A protein surface that mixes glutamates with exposed leucine and isoleucine poses a double problem: a binder has to cover the greasy side chains while leaving the carboxylates with water or a polar partner. Here that surface is a mostly helical patch on the oxalurate catabolism protein HpxZ from Actinoplanes, and the binder is a 118-residue nanobody.

Target sequence: MEIDRPDVIAEVGAAFEAYERALVANDVEAILGFFAPRALRYGIADQQAGIEEQAEWRLAQGGLPPGRRLKDTDIQAYGVSTAIVTTLFGYPGSDVLGRQSQTWVRLPEGWRIVHAHVSEPSA

Starting nanobody: EVQLVESGGGLVQAGGSLRLSCAASGSNVTHILRRWYRQAPGKQRELVASILGSGRIKYVDSVKGRFTISRDNAENTLYLQMNSLKPEDTAVYYCWDLVLGLDIRSYWGQGTQVTVSS

Predicted complex (target, then binder):
Amino acid sequence: MEIDRPDVIAEVGAAFEAYERALVANDVEAILGFFAPRALRYGIADQQAGIEEQAEWRLAQGGLPPGRRLKDTDIQAYGVSTAIVTTLFGYPGSDVLGRQSQTWVRLPEGWRIVHAHVSEPSA
Amino acid sequence: EVQLVESGGGLVQAGGSLRLSCAASGSNVTHILRRWYRQAPGKQRELVASILGSGRIKYVDSVKGRFTISRDNAENTLYLQMNSLKPEDTAVYYCWDLVLGLDIRSYWGQGTQVTVSS
Repeated sequence: MEIDRPDVIAEVGAAFEAYERALVANDVEAILGFFAPRALRYGIADQQAGIEEQAEWRLAQGGLPPGRRLKDTDIQAYGVSTAIVTTLFGYPGSDVLGRQSQTWVRLPEGWRIVHAHVSEPSA
Repeated sequence: EVQLVESGGGLVQAGGSLRLSCAASGSNVTHILRRWYRQAPGKQRELVASILGSGRIKYVDSVKGRFTISRDNAENTLYLQMNSLKPEDTAVYYCWDLVLGLDIRSYWGQGTQVTVSS
């Protein structure tokens, strides 16, 4: 198994950047397209088992606050079809950084998030 | 490509019933989330009822116990059974569908008028 193959890192990086753009734009249709249909997402105060629950949840709330910034984004690739993307994220006016962890797999339809976890430390 | 066509609207007396239908065109579509919305004159469009692809159902409080959302997967059709109708239920009713095909896309029907006379 090759680890951190440069072409795999580049593919996942492009997919992750596209996901983050959709997230910032609150483009719910595009956001959901980055998840595998059965993906489990644990949010800071919520959870969604599969894209049906995630669709309902995202449509029930507004988008992210403005000014989201990422810090220390890292991609680890294991073979050609599995990757972990981790990043810190923050907003203007706060020193608290959230944490986002995602498991990506290469499916026939492209790279997809199969699991996501988002947390914030206690202030 | 999906087209949604509502039917079953009309004029009914208070206390009466109507059944709305929403036929979705296209074969072998996967429905992620389907909803009925309504828009009364001079008001914003509001959610009435929703059903997930898994079958979980939600209603706005004002229609709970009176309206029932359901579906027929074989005919690709969404229904809204409206009982104990009140004048405040008067609105254009729209179906809405979030579909997984090649992409994830949402679609609106053109609406069907429901008028409840006192």

Every structure here, and every gain, loss or tie, is computed rather than measured. Numbering runs sequentially along each chain, with no antibody scheme. All mutations are in the binder, and each candidate is built on the template, the best design so far.

At the start, binder I32 rests on target I51 and E52, binder L33 on target E56, and binder L52 on both glutamates. Binder R56 and K58 form salt bridges with target E56, and binder S54 makes a backbone hydrogen bond to target E52. In the binder's CDR3, W96 covers target L59, I104 covers target L32, and S106 hydrogen-bonds to target E29.

## Candidate 1

Is predicted binding lower or higher after H31R? Much lower. Binder H31, in CDR1, only grazes target E52, and with arginine the nanobody has no reliable placement. That faint contact does not explain the loss, but positive charge is evidently no automatic benefit against an acidic site.

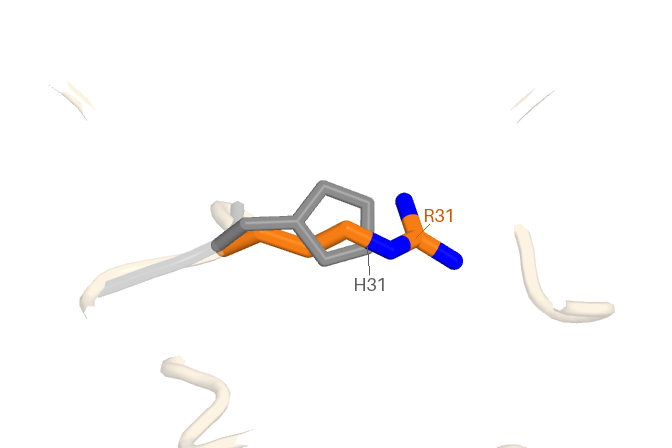
H31R, with the old side chain gray and the new one orange; target residues are blue in close-ups, though none is near enough to appear here. Throughout, dashed lines are the polar contacts of just the one model drawn; the text follows the consensus of the predictions, so the two can differ.

## Candidate 2

Is the G53N variant expected to bind worse? Yes, far worse. Binder G53, in CDR2, lightly touches target E52, and the variant finds no convincing binding mode. The loop may need glycine's backbone freedom, or may lack room for a side chain.

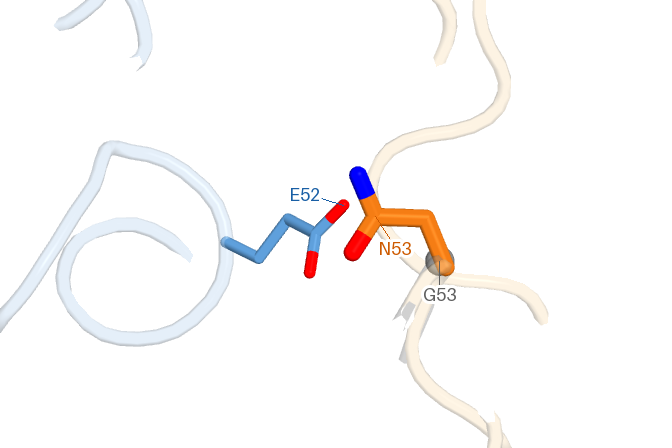
G53N laid onto the template's pose, with target E52.

## Candidate 3

Is L100F+S106H a predicted improvement over the template? No, it is a large step backward. In the template's CDR3, L100 brushes target P37 and S106 hydrogen-bonds to target E29. The new complex is too uncertain to read, and this pair alone cannot show which mutation is responsible.

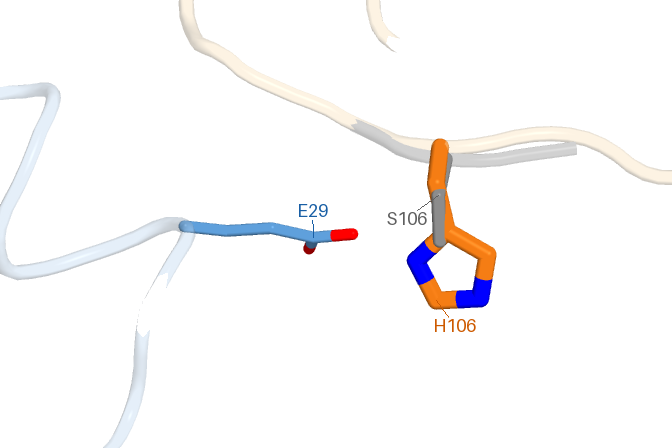
The S106H mutation, with target E29.

## Candidate 4

What is the computed effect of G53K on binding? Decline, and a steep one. Lysine could in principle pair with target E52, which the glycine skims, but no dependable complex emerges. Loop geometry probably matters more here than charge.

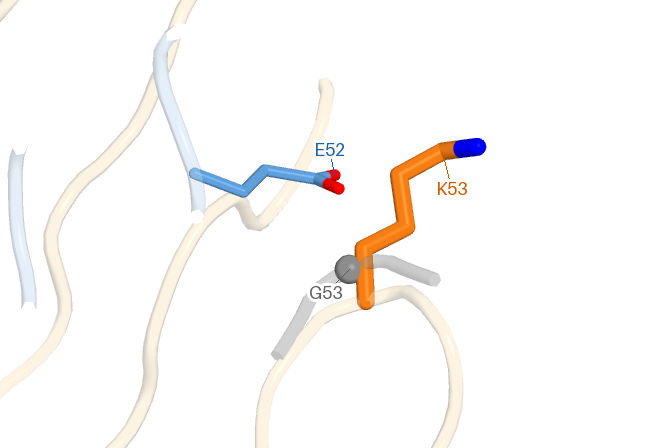
G53K, with target E52.

## Candidate 5

If the binder carried I104Y, would its predicted binding get stronger? No, it would weaken. Binder I104 makes a nonpolar contact with target L32, while the tyrosine variant cannot be placed with confidence. A large ring with a polar tip may fit this spot poorly.

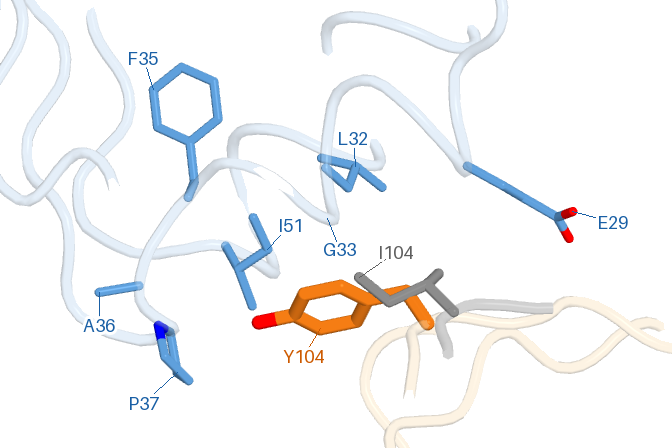
I104Y among target residues including E29, L32, P37 and I51.

## Candidate 6

Is the modelled interaction likely to be reinforced by I104V? Yes, likely reinforced. Valine sits against target L32 as isoleucine does, with one carbon fewer. Taken with the tyrosine result, this suggests that a compact aliphatic group fits best. I104V joins the template.

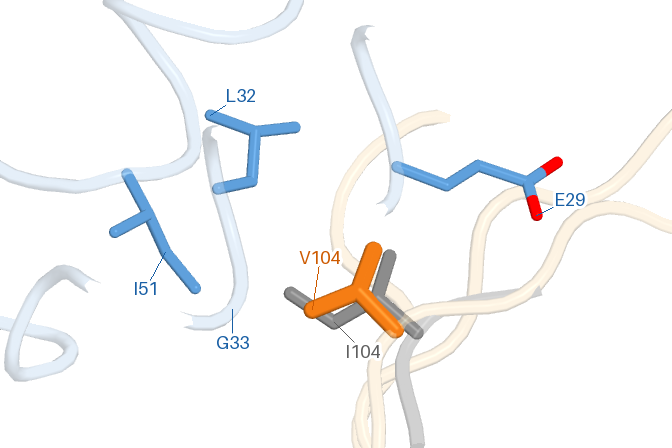
I104V, with target E29, L32, G33 and I51.

## Candidate 7

Is computed binding lower or higher after L33V+G53R? Far lower. In the template, L33 of CDR1 now only grazes target E56 and L59, and binder G53 lies by target E52. The variant's contacts cannot be trusted. Earlier results make the lost glycine a suspect, although the valine's effect is not isolated.

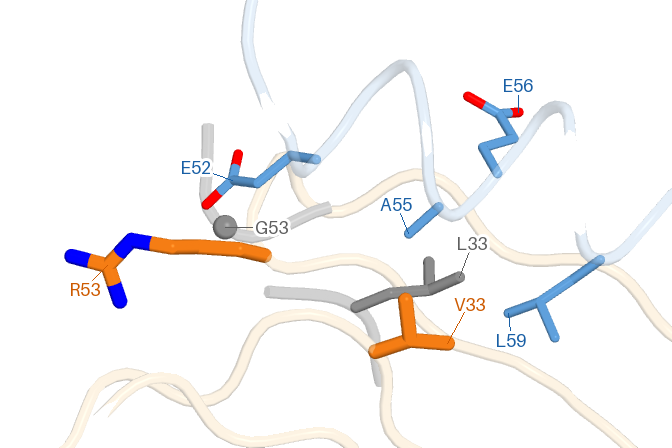
L33V+G53R, with target E52, A55, E56 and L59.

## Candidate 8

Is the I32W variant predicted to bind worse? Yes, much worse. Binder I32, in CDR1, nestles against target I51 and E52, and tryptophan leaves the nanobody without a clear orientation. The indole is plausibly too bulky for a space that isoleucine already fills.

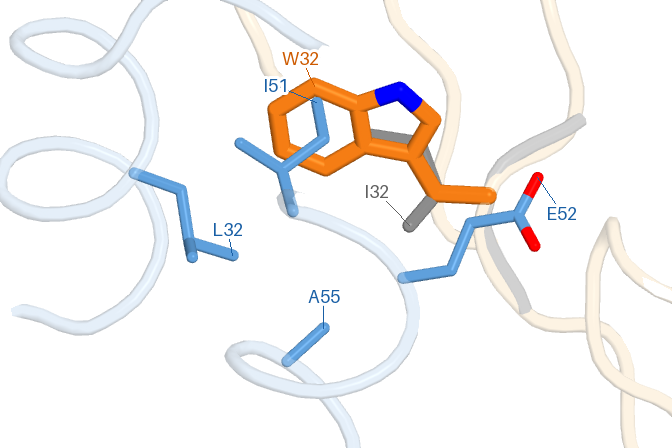
I32W laid onto the template's pose, with target L32, I51, E52 and A55.

## Candidate 9

Does L33M+G53R improve on the template's predicted binding? No, it falls far behind. The light contacts of binder L33 with target E56 and L59, and of binder G53 with target E52, give way to an unresolved interface. Two different residues at position 33 now fail alongside G53R, which points toward the arginine without proving it.

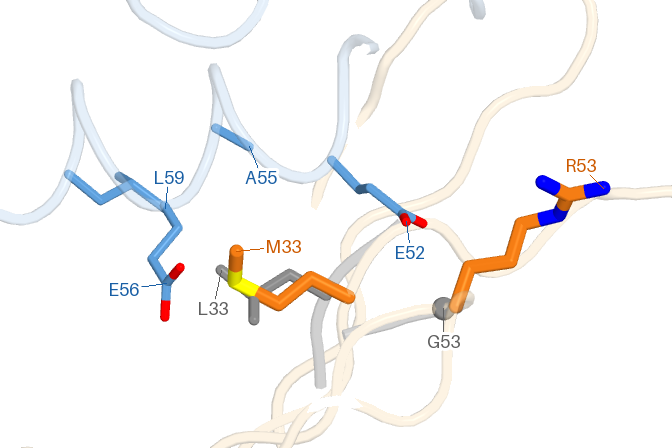
L33M+G53R, with target E52, A55, E56 and L59.

## Candidate 10

Which word describes the predicted binding consequence of G53I? Decline, again a large one. With isoleucine replacing the glycine beside target E52, no credible complex forms. Polar, charged and nonpolar replacements all fare badly, so the likely requirement is having no side chain at all.

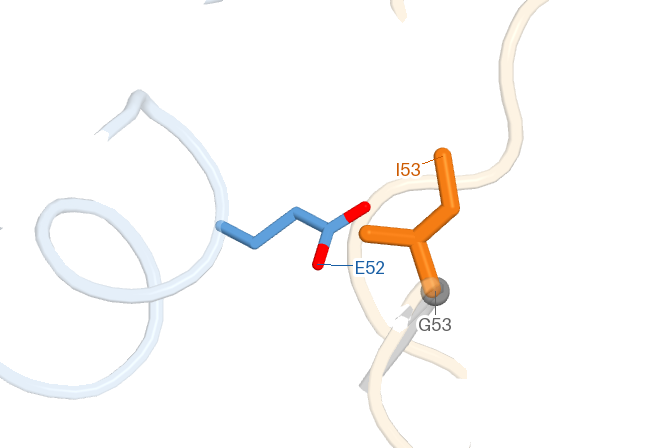
G53I laid onto the template's pose, with target E52.

## Candidate 11

If the binder carried R35G+L98V, would modelled binding strengthen? No, it would weaken sharply. Binder R35, in CDR1, leans on target L59, while binder L98, in CDR3, skims target E29, L32 and A55. The variant's position is uncertain. Shortening both side chains may remove support from the interface, but their effects cannot be separated.

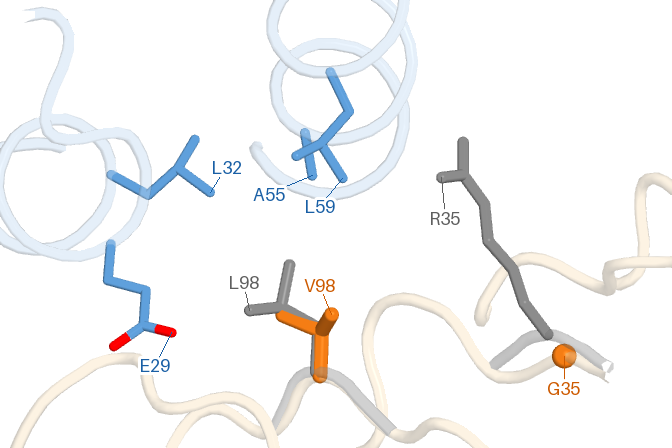
R35G+L98V laid onto the template's pose, with target E29, L32, A55 and L59.

## Candidate 12

Is S106H likely to reinforce the predicted interaction? No, it is likely left as is. Histidine keeps serine's hydrogen bonding to target E29 and also presses against that residue, as binder L98 now does. The added contact brings no clear gain, so the template keeps serine. This tolerance suggests that L100F is the trouble in candidate 3, though that template lacks I104V.

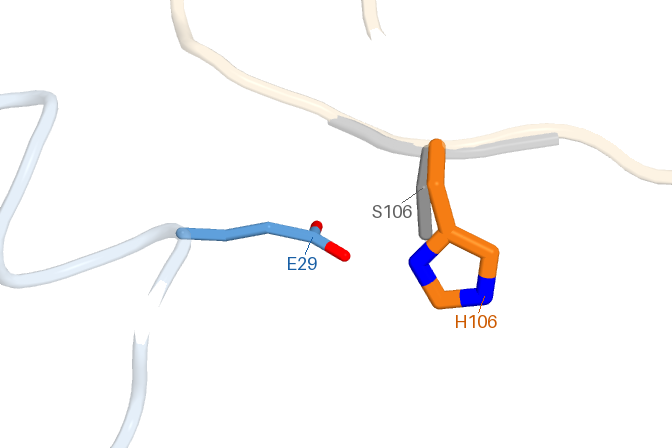
S106H, with target E29.

## Candidate 13

Is expected binding lower or higher after S106N? Much lower. Serine's hydrogen bonds to target E29 give way to an ill-defined complex. Asparagine can also donate hydrogen bonds, and the larger histidine is tolerated, so neither size nor the contacts explain this result.

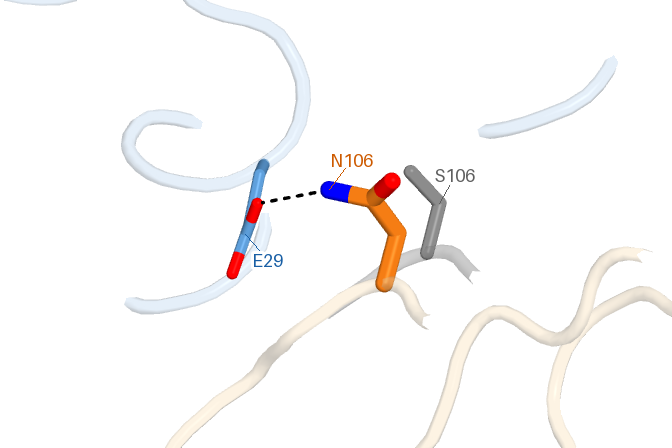
S106N, with target E29.

## Candidate 14

Is S54H+R105K expected to bind worse? No, better. Binder H54, in CDR2, retains the backbone bond and further hydrogen bonding that the template's serine makes to target E52. Binder K105, in CDR3, only brushes target E29, like the arginine before it. The contacts reveal neither the reason for the gain nor which mutation supplies it. Both enter the template.

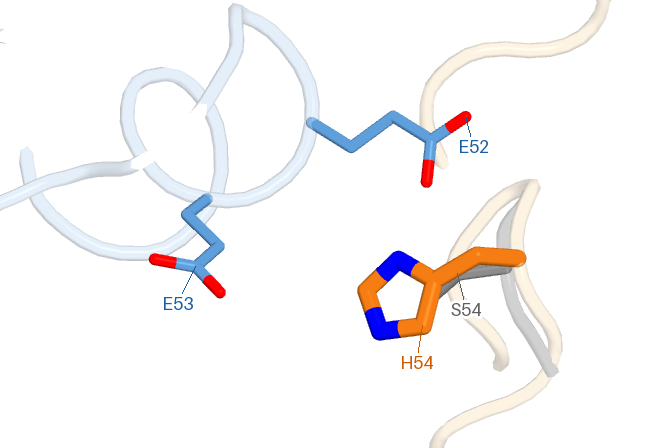
The S54H mutation, with target E52 and E53.

## Candidate 15

Is L33Y+H54I a computed improvement over the template? No, it is a step backward. Binder Y33 lies against target A55, E56 and L59, making fuller contact than leucine. Binder I54 rests on target E52 and keeps the backbone bond, but loses histidine's other hydrogen bonding, and binder K58 stops packing against target E56. These losses around the glutamates may outweigh the added coverage, though neither mutation is tested alone.

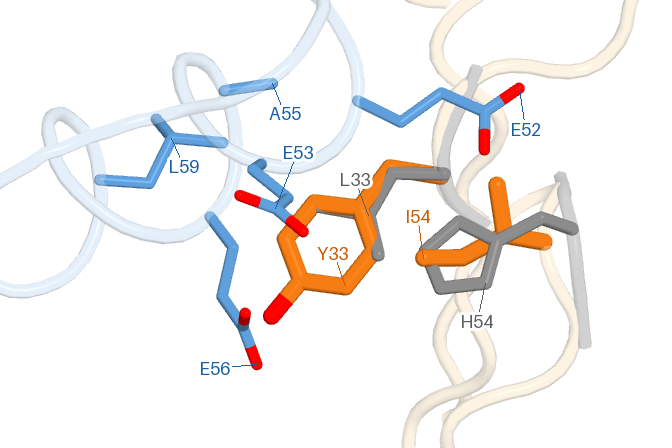
L33Y+H54I, with target E52, E53, A55, E56 and L59.

## Candidate 16

What does R35M+L98R do to predicted binding? Decline, by a wide margin. In this template, binder R35 lightly touches target L59, and binder L98 grazes target E29, L32 and A55. The variant has no trustworthy arrangement. A charge at position 98 may sit badly by those nonpolar residues, or R35, also lost in candidate 11, may matter more than its contact suggests.

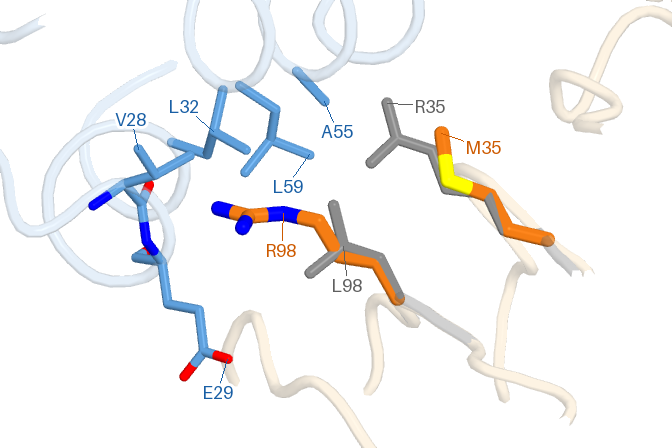
R35M+L98R laid onto the template's pose, with target V28, E29, L32, A55 and L59.

## Candidate 17

If the binder carried S106R, would its computed binding get stronger? Yes, it would. Arginine trades serine's hydrogen bonds for a salt bridge with target E29 and lies along that residue, while binder L98 also closes onto it. A long, positive side chain seems well matched to this carboxylate. S106R is carried forward.

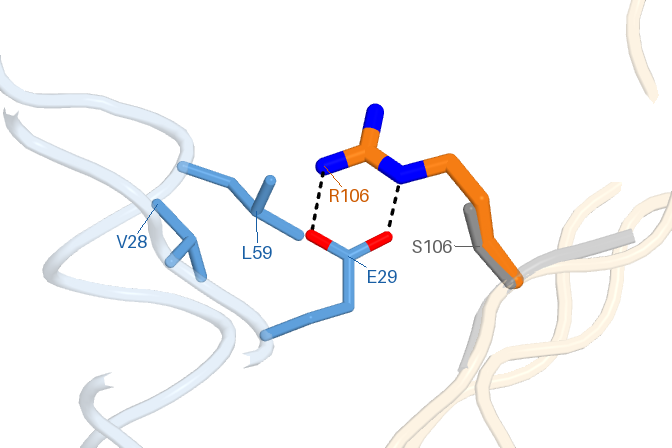
S106R, with target V28, E29 and L59.

## Candidate 18

Is the modelled interaction likely to be reinforced by L98M+K105R? Yes, likely reinforced. Binder M98 rests on target E29 as leucine does, and the restored binder R105 stays at that residue's fringe. Flexible methionine may settle in more comfortably, but the contacts are alike and neither mutation is isolated. Both are kept.

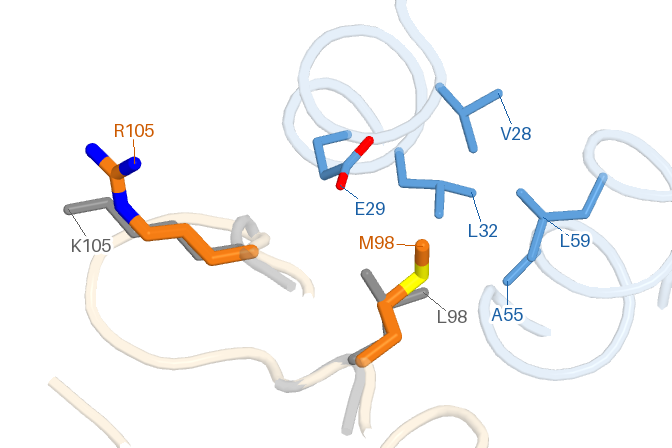
L98M+K105R, with target V28, E29, L32, A55 and L59.

## The resulting design

The best design overall is candidate 18, which differs from the start by S54H+L98M+I104V+S106R. It is predicted to bind far better than the starting nanobody, through a confidently modelled interface.

Final sequence: EVQLVESGGGLVQAGGSLRLSCAASGSNVTHILRRWYRQAPGKQRELVASILGHGRIKYVDSVKGRFTISRDNAENTLYLQMNSLKPEDTAVYYCWDMVLGLDVRRYWGQGTQVTVSS

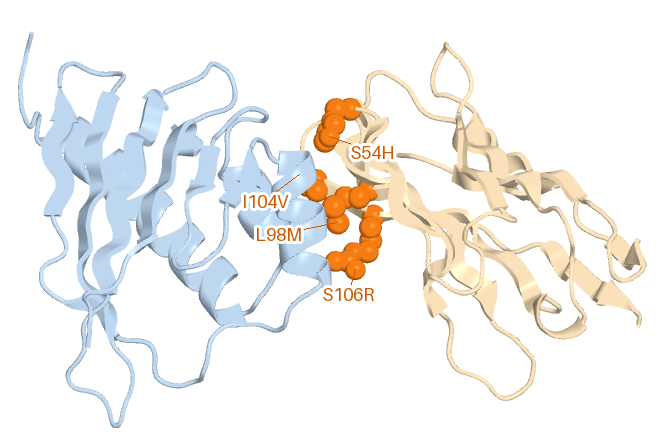
The whole final complex, with the target pale blue, the binder pale orange and the side chains that differ from the start as orange spheres.

## What this target wants

The predictions favor well-placed polar partners for the glutamates. Binder R106 forms a salt bridge with target E29, binder K58 with target E56, and binder R56 now with target E53, while binder H54 hydrogen-bonds to target E52.

They also favor nonpolar contacts of the right size: a compact binder V104 on target L32 and E29, binder I32 on target I51 and E52, and an uncharged binder M98 against target E29. Binder L33 and L52 cover target E56, and binder W96 covers target L59. Binder L52, R56, K58 and W96 are never varied, so their roles rest on modelled contacts alone.

The predictions argue for keeping binder G53 and for avoiding large aromatics at binder positions 32 and 104, arginine at 31 and asparagine at 106. Replacing binder R35, or introducing L100F or L33Y+H54I, also looks unfavorable, though that evidence comes only from paired mutations. Added positive charge is favored where it reaches a carboxylate from a position that can accommodate it.